# Design review: an antibody Fv against a Thermoplasmata dinitrogenase iron-molybdenum cofactor biosynthesis protein

Target, possibly one domain of the protein: MKVCIPTASDGGLEDEISEHFGRASTFTIVDLDSGETKVIRNESVHMGGKIYPPEIMAREKVDAMICKGIGVKALFRFSELGIDVYIAEGGKVREILESFKRGDLKKADTGDTCPGHRGY

Starting Fv: VH: EVQLVESGGGLVQPGGSLRLSCAASGFSVSDGSIHWVRQAPGKGLEWVASINLVLGWTSYADSVKGRFTISADTSKNTAYLQMNSLRAEDTAVYYCARIASSSSDSGEYEYYWGQGTLVTVSS VL: DIQMTQSPSSLSASVGDRVTITCRASQSISNNLAWYQQKPGKAPKLLIYSYNTLQSGVPSRFSGSRSGTDFTLTISSLQPEDFATYYCQQRWLDPYTFGQGTKVEIK

The site includes an acidic stretch from target Asp31 to Glu36, a helix bearing Phe100 and Lys101, and a surface around Met1, Asp63 and Asp84. VH initially covers the acidic stretch and nearby leucines, while VL meets Met1 and the end of the helix.

Binder residues are marked VH or VL and numbered sequentially along each chain; unmarked residues are the target's. All structures and binding outcomes here come from computation, not measurement. Each step mutates the reference, the best design so far.

## Around the Asp33 loop

Step 1, VH A100S with VL R91F, ranks worse than the starting reference. VL Arg91 forms a salt bridge with Asp33, whereas phenylalanine only grazes Met1 and Lys101. VH position 100 makes no lasting contact either way, so the lost charge pair is the likelier cause.

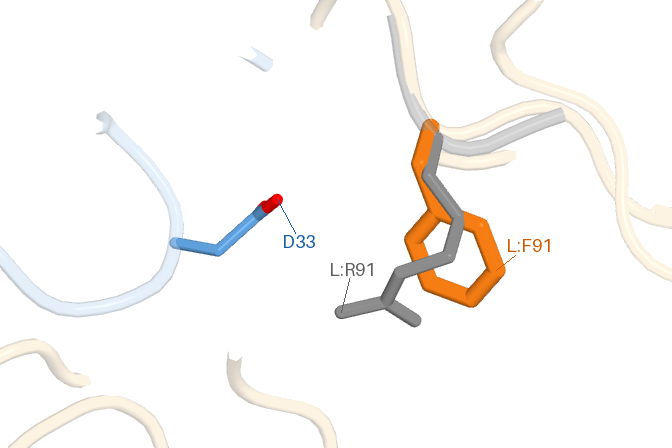
VL R91F beside Asp33, with the old side chain gray, the new one orange and target residues blue. Dashes in these pictures mark polar contacts in a single prediction; the text counts only contacts that most of the models share.

Step 2 combines VH D31S and VH V54R and comes out far behind in the prediction. In the reference, VH Asp31 brushes Ser34 and VH Val54 rests on Gly35. The variant cannot be placed reliably; arginine may be too bulky so near the target backbone.

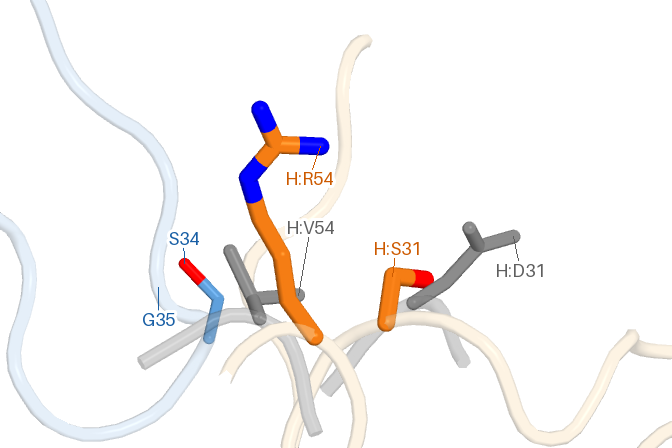
VH V54R and D31S near Ser34 and Gly35, overlaid on the reference pose.

With VH S33Q and VH V54A in step 3, predicted affinity is lower. Glutamine lies against Asp33 but moves serine's hydrogen bond from that residue's backbone to Leu32's, while alanine loosens the contact with Gly35. Either change could be responsible.

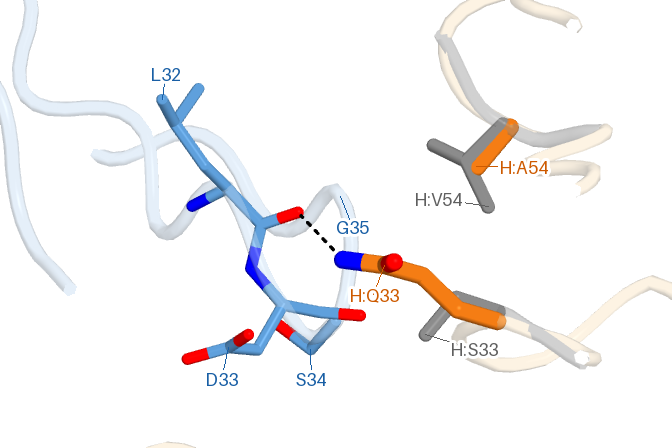
VH S33Q and V54A along Leu32 to Gly35.

Step 4, VH G32Q plus VH I99R, is predicted to diminish binding. VH position 32 stays marginal. VH Arg99 replaces packing on Asp33 with a salt bridge, but VL Arg91 loses its own bridge and VH Tyr109 releases Asp31. The two arginines may compete for one carboxylate.

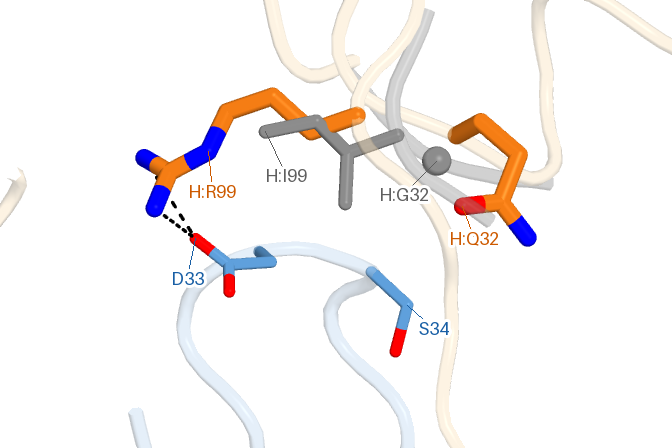
VH I99R and G32Q beside Asp33 and Ser34.

## The hydrophobic patches and CDR-H2

In step 5, VH L55Y and VL W92I rank far worse. VH Leu55 normally nestles against Leu13, Leu32 and Gly35, and VL Trp92 spans Met1, Asp63, Ala64, Tyr86 and Phe100. No dependable complex emerges. Tyrosine may crowd the first patch, or isoleucine may cover too little of the second.

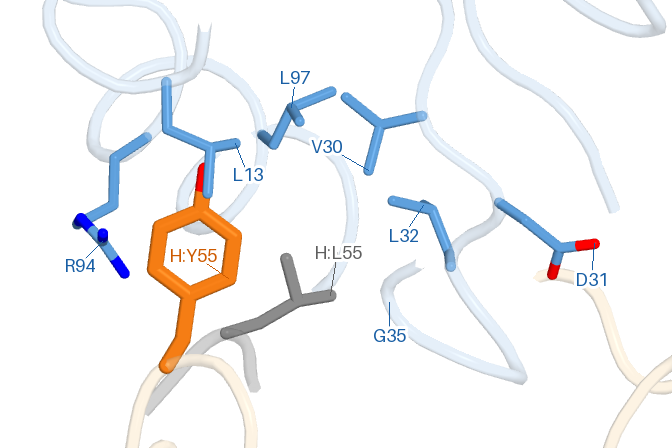
VH L55Y near Leu13, Leu32 and Arg94, overlaid on the reference pose.

Step 6 introduces VH N52L and VH D105G, and predicted affinity is higher. Where asparagine only skims the loop, leucine packs along Asp33, Ser34 and Gly35, and VH Ser33 gains a backbone hydrogen bond to Asp33. A closer fit may explain this, though VH Gly105, which like the aspartate makes no stable contact, could help indirectly. Both mutations enter the reference.

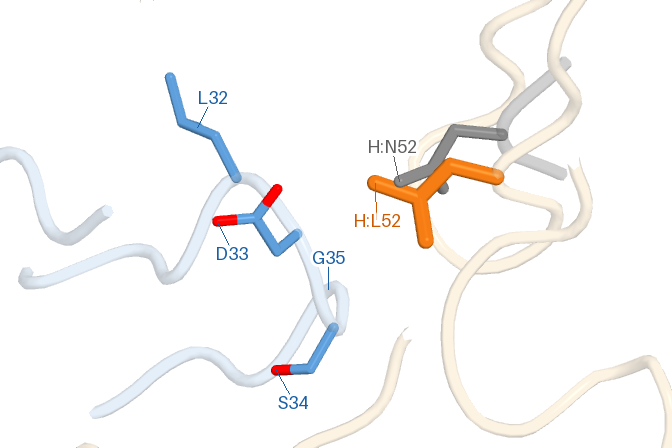
VH N52L along Leu32 to Gly35.

## The CDR3 loops and their neighbors

Step 7, VH Y109F with VL N32Y, comes out behind in the prediction. Removing the VH Tyr109 hydroxyl eliminates hydrogen bonds to Asp31 and the Met1 backbone, and VH Ser33 loses its bonds to Asp33. VL Tyr32 adds packing on Met1 and a bond to Asp63, apparently too little to compensate.

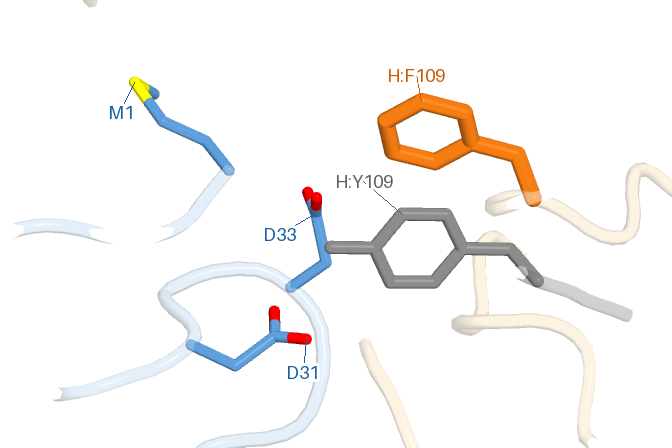
VH Y109F with Met1, Asp31 and Asp33.

VH L52V and VH S101R, in step 8, leave predicted affinity about level. The shorter valine loses its close fit to the loop. Arginine trades serine's hydrogen bonds to Ser34 and Glu36 for packing and a salt bridge to Asp31, but approaches the positive Lys2. Gains and costs may cancel.

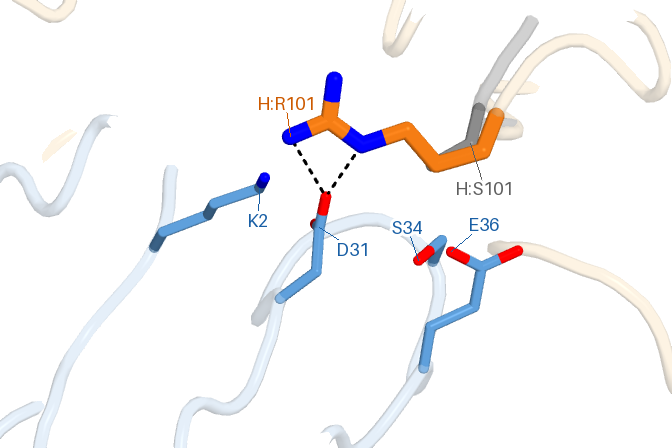
VH S101R among Lys2, Asp31, Ser34 and Glu36.

Step 9 pairs VH S106R with VL D94H and ranks about the same. Backbone hydrogen bonds to Lys61 and Lys101 give way to a glancing arginine contact and histidine packing, respectively. Neither bond appears essential.

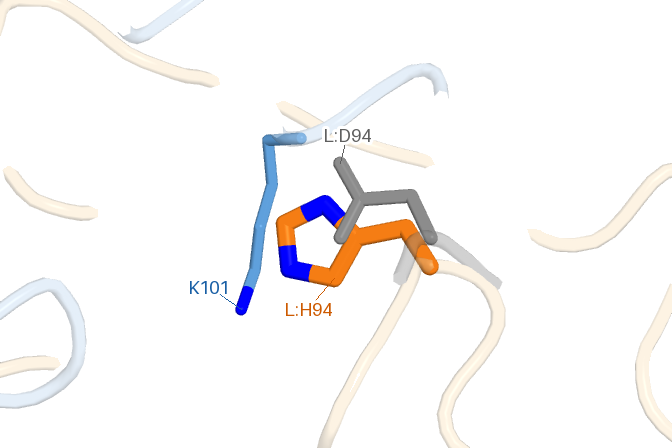
VL D94H beside Lys101.

In step 10, VH S106W and VL R91H make little predicted difference. Tryptophan keeps the backbone bond to Lys61 and spreads over Lys2, Ile29, Glu36 and Lys38, while histidine gives up the Asp33 salt bridge. The added surface may offset that loss. The reference remains that of step 6.

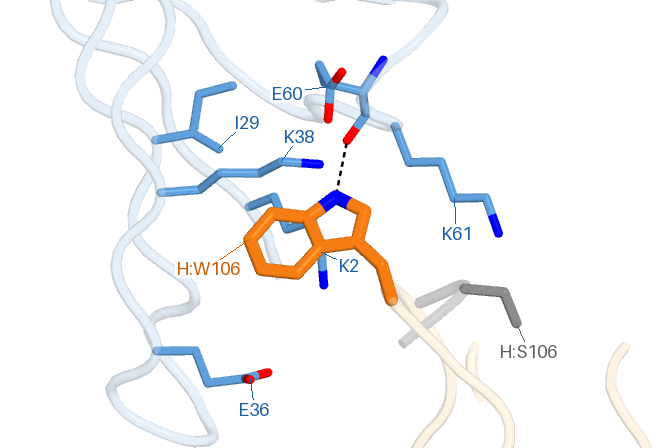
VH S106W with Lys2, Ile29, Glu36, Lys38, Glu60 and Lys61.

## VH against Asp33 and the Leu13 patch

Step 11, VH G32P with VH I99D, ranks far worse and yields no trustworthy structure. VH Ile99 lies against Asp33, so aspartate there would probably be repelled. Proline could also distort CDR-H1, where glycine sits lightly against Asp33 and Ser34.

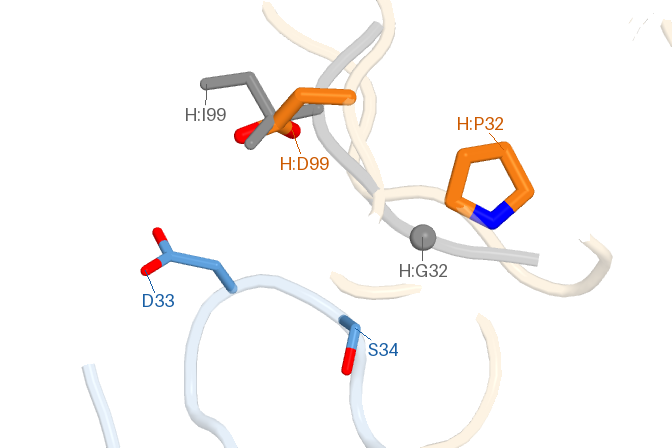
VH I99D and G32P near Asp33 and Ser34, overlaid on the reference pose.

With VH L52I and VH L55K in step 12, predicted affinity is far lower, and the binding geometry is uncertain. Lysine would bring a charge to where VH Leu55 meets Leu13, Val30 and Gly35. The beta-branched isoleucine may also fit the Asp33 loop less well than leucine.

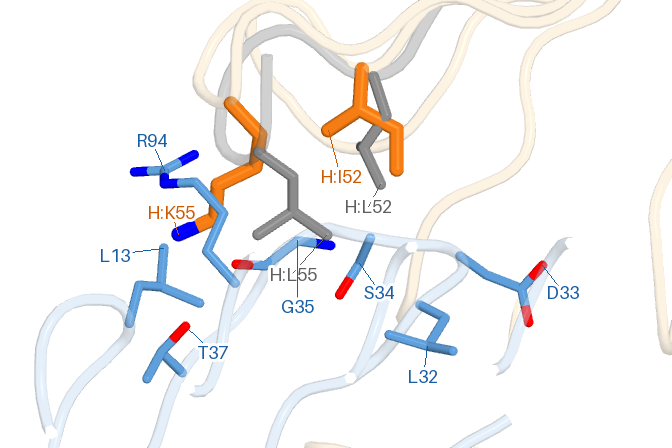
VH L55K and L52I near Leu13 and Leu32 to Gly35, overlaid on the reference pose.

Step 13 makes VH L55E and VH Y109T, which are predicted to diminish binding sharply. Without a reliable complex, the reasons are inferred: glutamate puts the opposite charge on the same nonpolar patch, and threonine is probably too short for tyrosine's bonds to Met1 and Asp31.

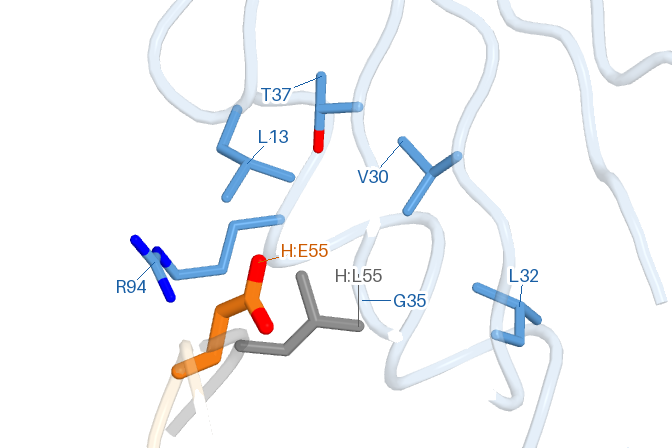
VH L55E near Leu13, Val30 and Leu32, overlaid on the reference pose.

## The Asp84 edge, Lys101 and Gly35

Step 14, VH E108T plus VL S30N, is predicted to boost binding. VL Ser30 hardly reaches Asp84, whereas asparagine's longer amide bonds to it and to the backbones of Asp63 and Gly82. This network is the visible gain, although VH E108T, without lasting contact before or after, may help by reducing negative charge. Both mutations carry forward.

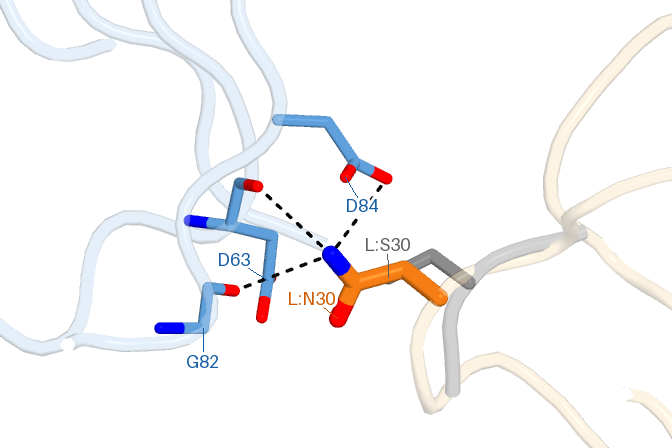
VL S30N with Asp63, Gly82 and Asp84.

In step 15, VL D94R and VL Y96L rank roughly level with the new reference and are not kept. Arginine preserves aspartate's backbone bond and packing with Lys101, and leucine, like tyrosine, only grazes that lysine. VL Arg91 gains a backbone bond to Lys101, but some packing on Gly35, Asp33 and Phe100 disappears.

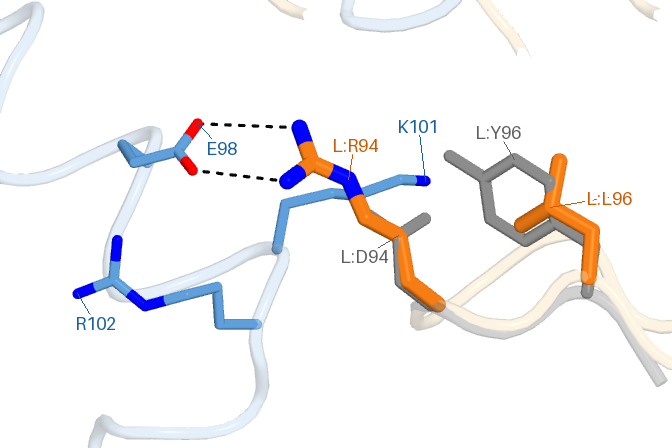
VL D94R and Y96L near Glu98, Lys101 and Arg102.

Step 16, VH V54A with VL Y96S, comes out ahead in the prediction and becomes the reference. Alanine still rests on Gly35, suggesting that its effect depends on its neighbors or that VH S33Q is the liability in step 3. Serine gives up tyrosine's faint touch on Lys101, which gains a salt bridge to VL Asp94 and a bond to the VL Arg91 backbone. A smaller neighbor may let the lysine settle, though neither mutation is tested alone.

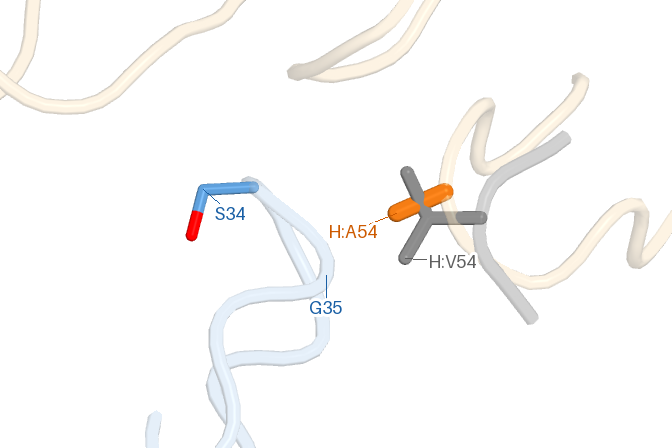
VH V54A beside Ser34 and Gly35.

## The whole interface

The best design carries VH N52L, V54A, D105G and E108T with VL S30N and Y96S. It ranks far better than the start, and its interface is predicted with confidence.

Its sequence: VH: EVQLVESGGGLVQPGGSLRLSCAASGFSVSDGSIHWVRQAPGKGLEWVASILLALGWTSYADSVKGRFTISADTSKNTAYLQMNSLRAEDTAVYYCARIASSSSGSGTYEYYWGQGTLVTVSS VL: DIQMTQSPSSLSASVGDRVTITCRASQSINNNLAWYQQKPGKAPKLLIYSYNTLQSGVPSRFSGSRSGTDFTLTISSLQPEDFATYYCQQRWLDPSTFGQGTKVEIK

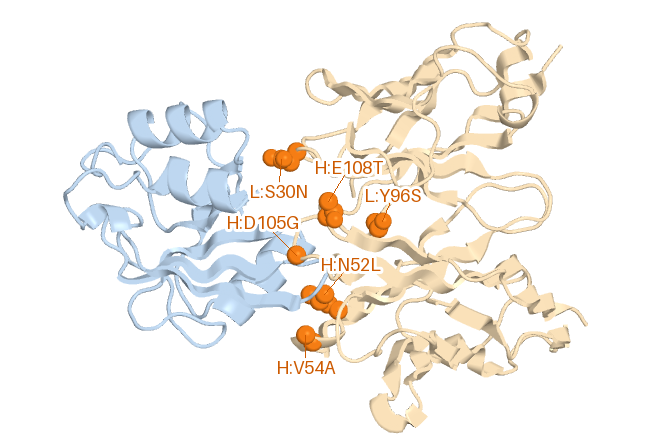
The final complex, with the target pale blue, the binder pale orange and mutated side chains as orange spheres.

At the Asp33 loop, the predictions favor close packing with a few well-placed polar groups: serine at VH 33 to bond the backbone, aliphatic residues at VH 52 and 99, a small one at VH 54, and tyrosine at VH 109 to reach Asp31. Arginine at VL 91 pairs with Asp33, though gains elsewhere may cover its loss.

On the flanks, they favor leucine at VH 55 and tryptophans at VH 57, which is never varied, and VL 92. An amide at VL 30 suits the Asp84 edge, and aspartate at VL 94 with a small residue at VL 96 suits Lys101.

Because the mutations come in pairs, the cautions are inferences. The predictions disfavor charge or extra bulk at VH 55, arginine at VH 54, either charge at VH 99 and loss of the tyrosine hydroxyl at VH 109. New contacts that come at the expense of established ones often bring no predicted benefit.